# Reading a nanobody interface on ribosomal protein uL13

The target is uL13, a protein of the large ribosomal subunit, here from Thermoprotei; the sequence may be one domain of it. The binder is a nanobody of 124 residues, numbered sequentially along the chain. Nobody has measured affinity here: the structures and the outcomes alike are computed predictions.

Target sequence: MSQADVVIIDATNQILGRMCSKVVNLLKEGKKVYIVNAEKAVISGPKARVVEGYKLLFTVGTLFNPYKQGIRRPRSPINIVKRTIRGMLPKTPKGLRMLKNVKVYIGVPKELEGKQTLRFEDADVKRLKGKYITVEELAKEMGWNAYVKPAK

Starting nanobody: EVQLVESGGGLVQPGGSLRLSCAASGRISSNGAMGWYRQAPGKGRELVAGINVRNGNTGYADSVKGRFTISRDNAKNTLYLQMNSLRPEDTAVYYCAFLEVRLEGGDIILPMYWGQGTLVTVSS

Predicted structure:
């Protein structure tokens, strides 16, 4: 791929839904997207409401495993971001192929250190007028342990 | 606006059963989920069971799995929780909830609507 086909997104202080919507647009353009600092993205709303809502949402199943029931294993920041993107992509084989073109990381992996990153101005946390929490905080409330290696 | 009213709580002995009901008024969006939460005295509110409004998929907390069953009657717009083999640790105020999944200007907005709660006491 040429340099123009690869985009590295710094999720720090980016509003999760807005950032993921823009990532979906990049994927539809045929780009490969790396998202770093995924745990530092933010979700609008008071902590208790956001946590309660996400717990219910993830408990009732996933698009990938509709037959798996019960409270699932704690969700990592990687899984939270990828599932948000998955929910915005077409539910077709083409959409699933686009999802393979996104890689999500906690922190910045060694191979991406020092590389130029992109941020979306209209997804910046400054655009929020109310309370918010980080994706890391949500994941921890859902039982994620930061020292446990995330699932693929 | 969605309004939720729980009923069916009460005092029951360990090993007994109760059926909670939640009557919903207003429009229940198909893009969402309903669930039962509970809050014991001095503790945080915890999810007990949920059901996806669109596809009917269900999920349960490990502490109640195999004992509780969530179901929904679409014609009556009513959510149920069948609670069997009740234990003293199930004592709590049980709340019905509706979660709407809404996308506004790219933001994921998860408005939640709550009932007022119904008390379940499991004691001999």
């Amino acid at each position: 791929m040429s340099q123009a086909d690869v985009v590295i997104i710094d999720a720090t202080n980016q509003i999760l839904g807005r950032m993921c919507s823009k990532v979906v647009n990049l994927l539809k353009e045929g780009k490969k997207v790396y998202i770093v600092n995924a745990e530092k993205a933010v979700i609008s709303g008071p902590k208790a409401r956001v946590v309660e809502g996400y717990k219910l949402l993830f408990t009732v199943g996933t698009l990938f495993n509709p037959y798996k029931q019960g409270i699932r294993r704690p969700r990592s920041p990687i899984n939270i971001v990828k599932r948000t993107i998955r929910g915005m992509l077409p539910k077709t084989p083409k959409g699933l192929r686009m999802l393979k073109n996104v890689k999500v990381y906690i922190g910045v992996p060694k191979e991406l250190e020092g590389k130029q990153t992109l941020r979306f101005e209209d997804a910046d946390v400054k655009r929020l007028k109310g309370k918010y929490i980080t994706v890391e905080e949500l994941a921890k409330e859902m039982g994620w342990n930061a020292y446990v290696k995330p699932a693929k | 606006e969605v309004q939720l009213v729980e009923s069916g709580g009460g005092l029951v002995q360990p090993g007994g059963s109760l059926r909670l009901s939640c009557a919903a008024s207003g429009r229940i969006s198909s893009n969402g989920a309903m669930g039962w939460y509970r809050q014991a005295p001095g503790k945080g509110r915890e999810l007990v069971a949920g059901i996806n409004v669109r596809n009917g998929n269900t999920g349960y907390a490990d502490s109640v799995k195999g004992r509780f069953t969530i179901s929904r009657d679409n014609a009556k717009n009513t959510l149920y929780l069948q609670m069997n083999s009740l234990r003293p640790e199930d004592t709590a105020v049980y709340y019905c909830a509706f979660l709407e999944v809404r996308l506004e200007g790219g933001d994921i907005i998860l408005p939640m609507y709550w009932g007022q709660g119904t008390l379940v006491t499991v004691s001999s």

In the starting model, the nanobody sits mainly on target helix residues. CDR3 does most of the work: L99 and V101 cover the target's L57, L103 reaches M88, I108 meets G17, L110 meets Y54, and M112 lies against E52. D107 forms a salt bridge with the target's R18, and the backbone of G106 hydrogen-bonds with that residue's backbone. From the framework, Y37 and R45 engage E52, while L47 covers L56 and T59. A33 in CDR1 and N52 and N57 in CDR2 complete the contact around V60.

Each mutant below is built on the current lead, the best design so far, and compared with it.

## 1. N55->R + M112->F

Q: In CDR2, N55 makes no lasting contact with the target. In CDR3, M112 rests against the target's E52. What happens when they become R and F?

A: The mutant is superior by the predicted score, and both mutations carry forward. F112 now covers the target's G53 and L56 as well as E52, while R55 still finds no stable partner. The larger aromatic side chain probably buries more surface, though the two mutations are not tested apart.

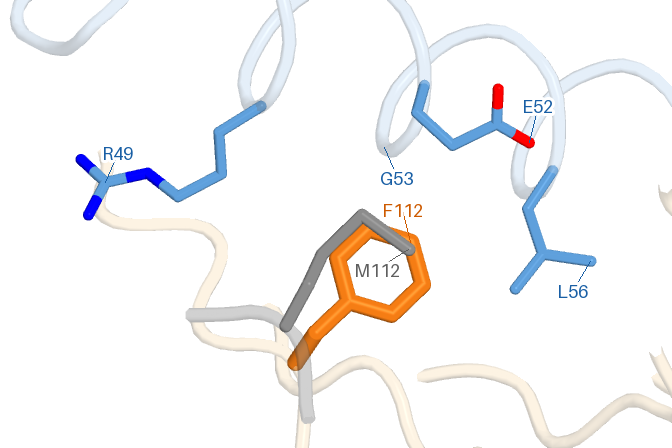
Close-up of M112->F, with the old side chain in gray, the new one in orange and the target's R49, E52, G53 and L56 in blue. Each close-up shows one of several predicted models, with close polar atoms joined by dashes; only those that persist from model to model count as bonds in the text.

## 2. P111->D

Q: P111, next to F112 in CDR3, has no steady contact with the target. What does an acidic residue do here?

A: This mutant scores above the current lead in the prediction, so D111 is kept. The new side chain only grazes the target's R49, and I108 loses its contact with L16. Attraction between opposite charges is a likely reason for the gain, even at this light contact.

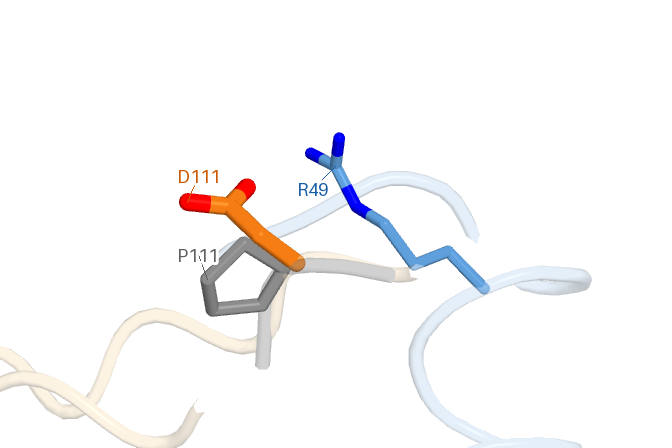
Close-up of P111->D, with the target's R49.

## 3. N57->D

Q: N57 in CDR2 lightly touches the target's V60 and T62. Does a negative charge change the result?

A: Hardly: the predicted score stays level, and the current lead keeps N57. D57 still brushes V60 but leaves T62. With so little contact on either side of the change, the charge probably has little to act on.

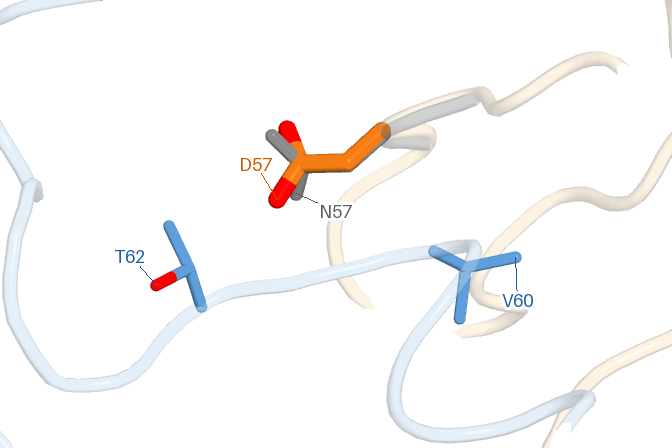
Close-up of N57->D, with the target's V60 and T62.

## 4. N57->G + L103->Y + I108->R + F112->M

Q: Here N57 lightly touches the target's V60 and T62, L103 grazes M88, I108 sits against G17, and F112 covers E52 and G53. What follows when all four change?

A: The mutant is inferior by the predicted score, and none of the four is kept. The whole pose shifts. G57 still grazes V60, Y103 loses the target, R108 trades G17 for faint touches on Y54, L57 and T84, and M112 keeps only G53. V101 also leaves L57, and G106 loses its backbone bond with R18. The lost contacts fit the decline, but no single mutation can be blamed.

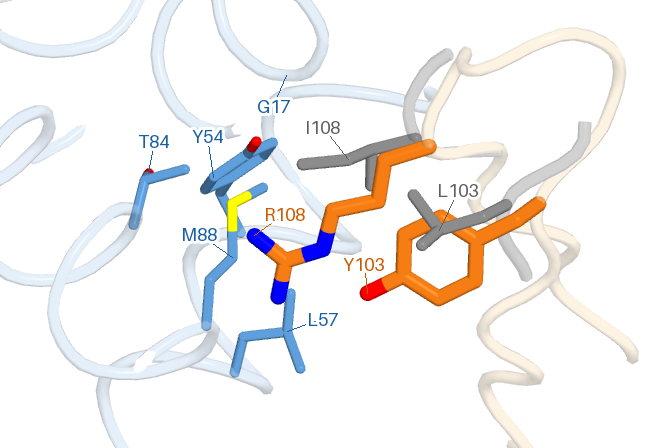
Close-up of I108->R and L103->Y, with the target's G17, Y54, L57, T84 and M88.

## 5. N52->S + T58->S + G59->S + D107->R

Q: In CDR2, N52 lies on the target's V60, while T58 and G59 brush T59. In CDR3, D107 holds a salt bridge with R18. What happens when three serines and an arginine replace them?

A: By prediction, this mutant scores below the current lead, which stays unchanged. S52 keeps V60, S58 loses T59, and S59 settles more firmly on it. R107 hydrogen-bonds to the target's S44 and reaches L128, yet it also places a positive charge near the positive R18. That repulsion may contribute, although four mutations came together.

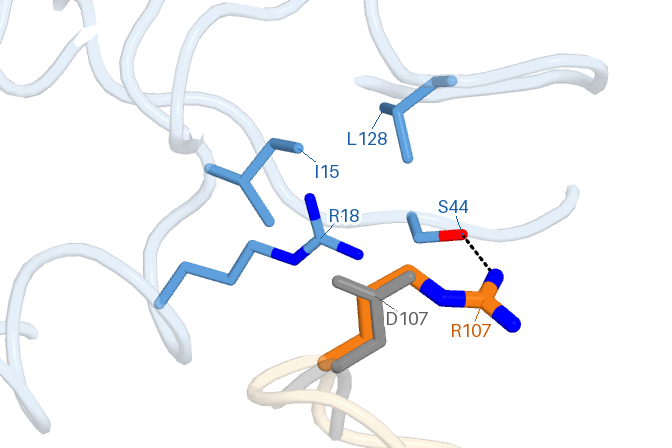
Close-up of D107->R, with the target's I15, R18, S44 and L128.

## 6. R54->H + G59->L

Q: R54 in CDR2 has no lasting target contact, and G59 only brushes the target's T59. Can a histidine and a larger, greasy leucine improve this edge?

A: The mutant is far inferior by the predicted score, so R54 and G59 remain. H54 still touches nothing steadily, while L59 covers both T59 and V60. The contacts do not explain so large a drop; they show only that added contact need not mean a better prediction.

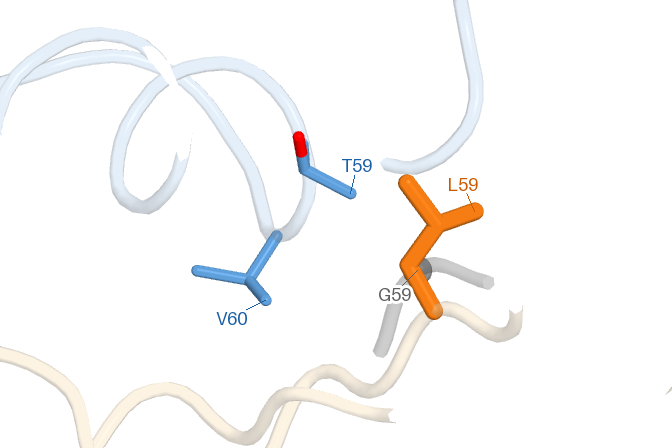
Close-up of G59->L, with the target's T59 and V60.

## 7. G50->S + D107->E + I108->L + F112->A

Q: G50 in CDR2 grazes the target's L56 and V60. In CDR3, D107 pairs with R18, I108 meets G17, and F112 covers E52 and G53. What becomes of the complex when all four change?

A: It scores far below the current lead in the prediction, and all four mutations are dropped. The model does not settle on a trustworthy placement, so the new contacts cannot be read. Losing the large aromatic ring at 112 may matter, but the combination hides each mutation's share.

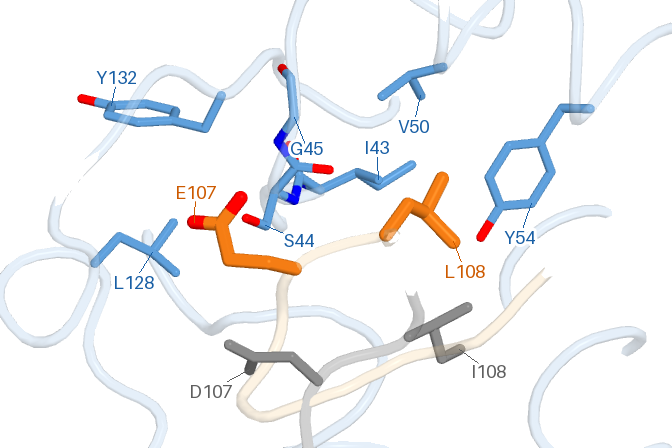
Close-up of I108->L and D107->E, with the variant laid onto the earlier design's pose and the target's I43, S44, G45, V50, Y54, L128 and Y132.

## 8. N52->E

Q: N52 in CDR2 lies against the target's V60. What does a longer, negatively charged side chain do?

A: Predicted binding is essentially unchanged, and N52 stays in the current lead. The binder's E52 still rests on V60. Keeping that contact probably offsets whatever the charge costs.

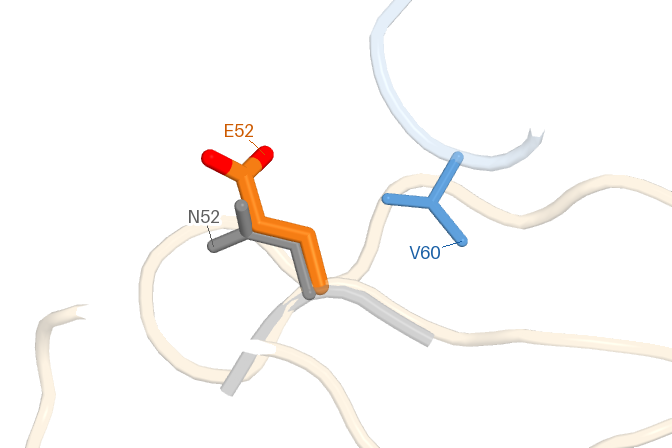
Close-up of N52->E, with the target's V60.

## 9. D111->E

Q: D111 lightly touches the target's R49. Is a longer side chain with the same charge any different?

A: Not noticeably: the two designs are about level by the predicted score, and D111 stays. E111 has no steady contact in the model. Since the negative charge is retained, a general attraction to R49 may persist.

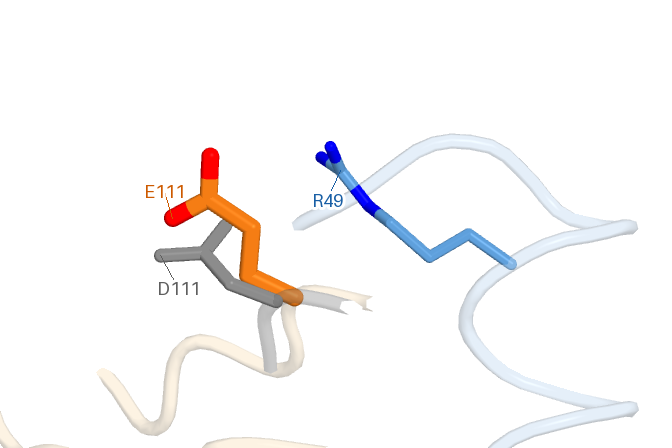
Close-up of D111->E, with the target's R49.

## 10. G50->V + N57->T

Q: In CDR2, G50 grazes the target's L56 and V60, and N57 grazes V60 and T62. What happens when both gain branched side chains?

A: The prediction places this mutant below the current lead, which keeps G50 and N57. The binder's V50 covers L56, T59 and V60, T57 hydrogen-bonds to the backbone of V60, and F112 gains L56. Against this, L47 loses T59. Added bulk may disturb the neighboring fit, but the contacts give no clear explanation.

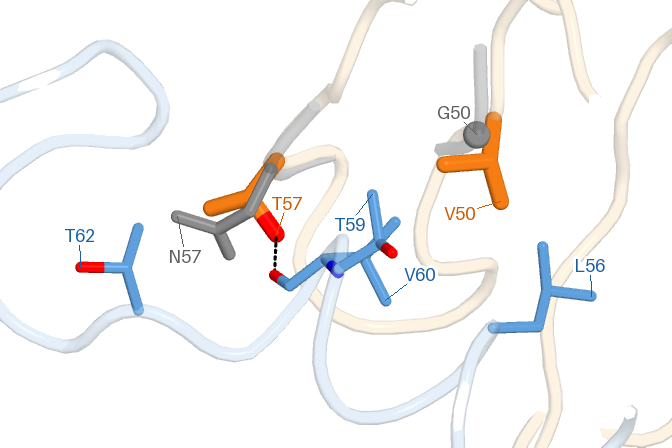
Close-up of G50->V and N57->T, with the target's L56, T59, V60 and T62.

## 11. F112->S

Q: F112 lies against the target's E52 and G53. What happens when this one aromatic residue becomes a small, polar serine?

A: The mutant is far inferior by the predicted score, so F112 stays. S112 only brushes R49. Nearby, Y37 reaches L56 and now bonds to the backbone of E52 rather than its side chain, and R45 forms a salt bridge with E52. These gains do not rescue the prediction, probably because serine is too small to replace the ring's contact. As the only mutation, it isolates the effect of position 112.

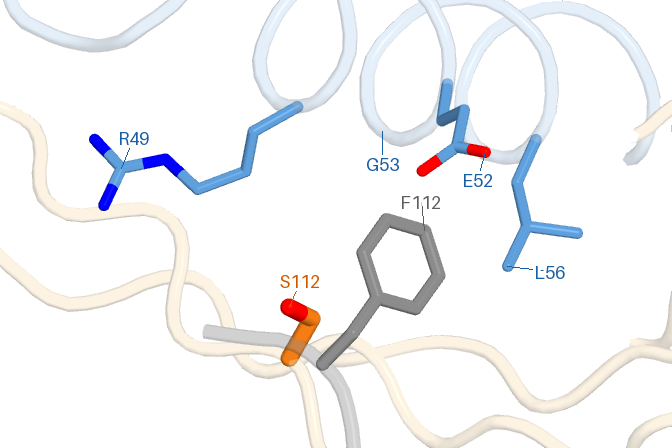
Close-up of F112->S, with the target's R49, E52, G53 and L56.

## 12. D107->N + F112->Q

Q: D107 forms a salt bridge with the target's R18, and F112 covers E52 and G53. Can two uncharged polar side chains take over?

A: This mutant scores far below the current lead by prediction, and neither mutation is kept. N107 has only faint contacts with I15, R18 and L128. Q112 lies on R49 and hydrogen-bonds to its backbone, but leaves E52 and G53. Loss of the charge pair and of the aromatic surface both fit the result; their shares are unknown.

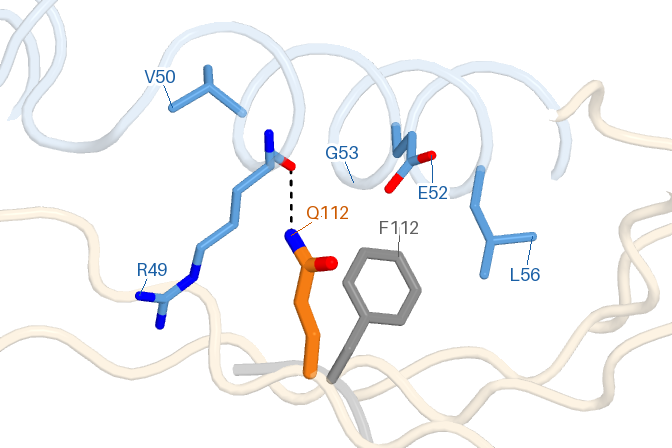
Close-up of F112->Q, with the target's R49, V50, E52, G53 and L56.

## 13. L103->I + G105->D

Q: In CDR3, L103 grazes the target's M88 and G105 grazes R18. What do a reshaped greasy side chain and a new acid bring?

A: The predicted score barely moves, and the current lead is unchanged. I103 loses steady contact, while the backbone of D105 hydrogen-bonds to R18. D107 exchanges its salt bridge with R18 for a hydrogen bond to S44, and D111 gains a salt bridge with R49. Gains and losses may simply balance.

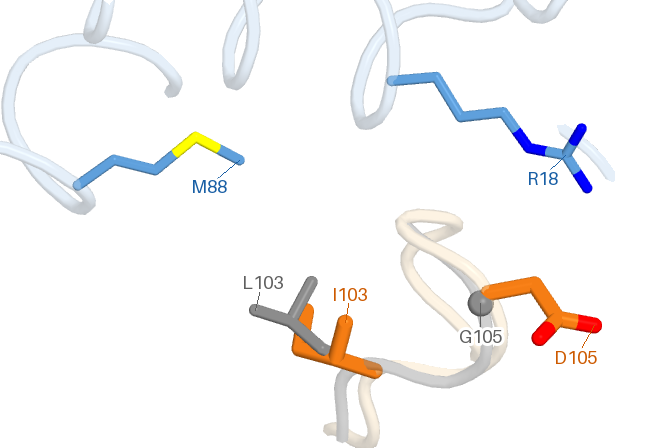
Close-up of G105->D and L103->I, with the target's R18 and M88.

## 14. N57->I + V101->L + D107->I + F112->N

Q: N57 grazes the target's V60 and T62, V101 lies on L57, D107 pairs with R18, and F112 covers E52 and G53. What do three greasy replacements and one polar one do?

A: The mutant is far inferior by the predicted score, and the current lead stands. I57 reaches P66, Y67 and Q69, L101 adds L63 to L57, and I107 still lies against R18. N112, however, merely grazes R49. The loss of aromatic surface at 112 is a plausible contributor, but it is not isolated here.

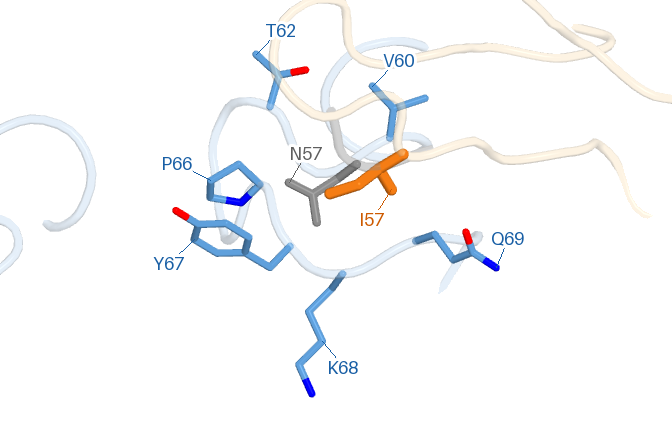
Close-up of N57->I, with the target's V60, T62, P66, Y67, K68 and Q69.

## 15. N52->A + N57->G + G105->D + D107->V

Q: N52 lies on the target's V60, and N57 grazes V60 and T62. G105 grazes R18, to which D107 is joined by a salt bridge. What happens when the acid moves from 107 to 105 and CDR2 is trimmed?

A: The mutant scores above the current lead in the prediction and replaces it, with all four mutations. A52 keeps V60, and G57 grazes V60 and Q69. D105 forms a salt bridge with R18, and its backbone hydrogen-bonds there too. V107 covers I15, R18 and L128, while D111 gains a salt bridge with R49. Keeping a negative charge near R18 while adding greasy contact probably helps, but the four are not separated.

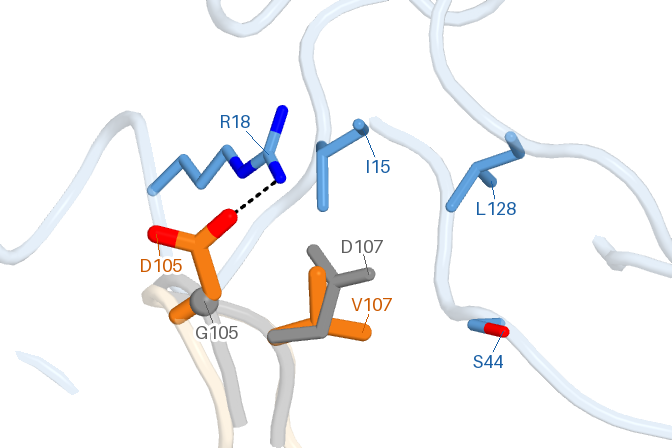
Close-up of D107->V and G105->D, with the target's I15, R18, S44 and L128.

## 16. G56->D

Q: G56 in CDR2 has no steady target contact. Does an acid here find a use?

A: No change worth noting appears in the predicted score, and G56 stays. D56 also lacks a steady contact, which probably explains the small effect.

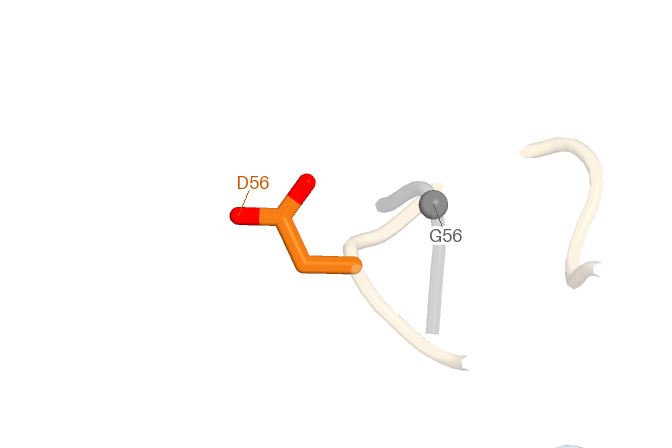
Close-up of G56->D, with the old binder laid onto the new pose and no target residue close enough to be drawn.

## 17. G50->S + L110->I

Q: G50 grazes the target's L56 and V60. L110 covers V50, G53 and Y54, and its backbone hydrogen-bonds to R49. What follows from a small polar addition and a change of greasy shape?

A: By the predicted score, the mutant is far inferior, and the current lead is retained. S50 lies on L56. I110 keeps the backbone bond and Y54, but loses V50 and G53. The poorer cover at 110 may contribute, though S50 changes at the same time.

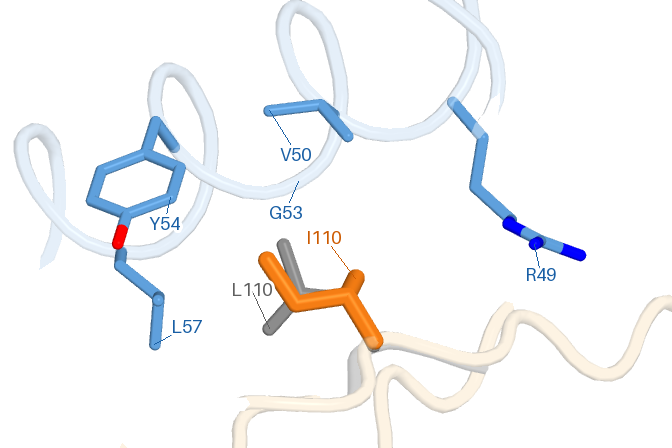
Close-up of L110->I, with the target's R49, V50, G53, Y54 and L57.

## The overall best and what this target wants

The overall best is the mutant from question 15, predicted to be far superior to the starting design. It differs from the start by N52->A, N55->R, N57->G, G105->D, D107->V, P111->D and M112->F.

Final nanobody: EVQLVESGGGLVQPGGSLRLSCAASGRISSNGAMGWYRQAPGKGRELVAGIAVRRGGTGYADSVKGRFTISRDNAKNTLYLQMNSLRPEDTAVYYCAFLEVRLEDGVIILDFYWGQGTLVTVSS

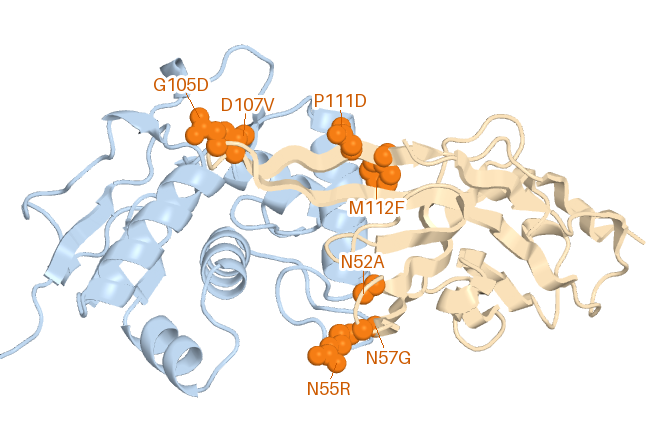
The whole final complex, with the target in pale blue, the binder in pale orange and the side chains that differ from the start as orange spheres.

The predictions favor a greasy CDR3 surface flanked by acids. Position 112 gives the clearest lesson: keep the aromatic F against the target's E52 and G53. Serine alone is strongly unfavorable there, and the mutants carrying A, Q, N or M also lose, though in combinations.

At 111, an acid suits the target's R49: D improves on P, and E does about as well. Near R18, the best design pairs D105 with V107. Avoid R at 107, with the caution that its mutant carried other changes. Keep L99 and V101 against L57, I108 against G17, and L110 against V50, G53 and Y54; the replacements tried at 101, 108 and 110 all sit in losing combinations.

CDR2 is more forgiving in places. Position 52 needs only to keep touching V60, and A or E can do so. Position 57 tolerates D, and G appears in both a winning and a losing mutant. Leave G50 and G59 small, since every mutant that enlarges either one loses, always alongside other mutations. Above all, the predictions favor well-placed contacts over simply more of them.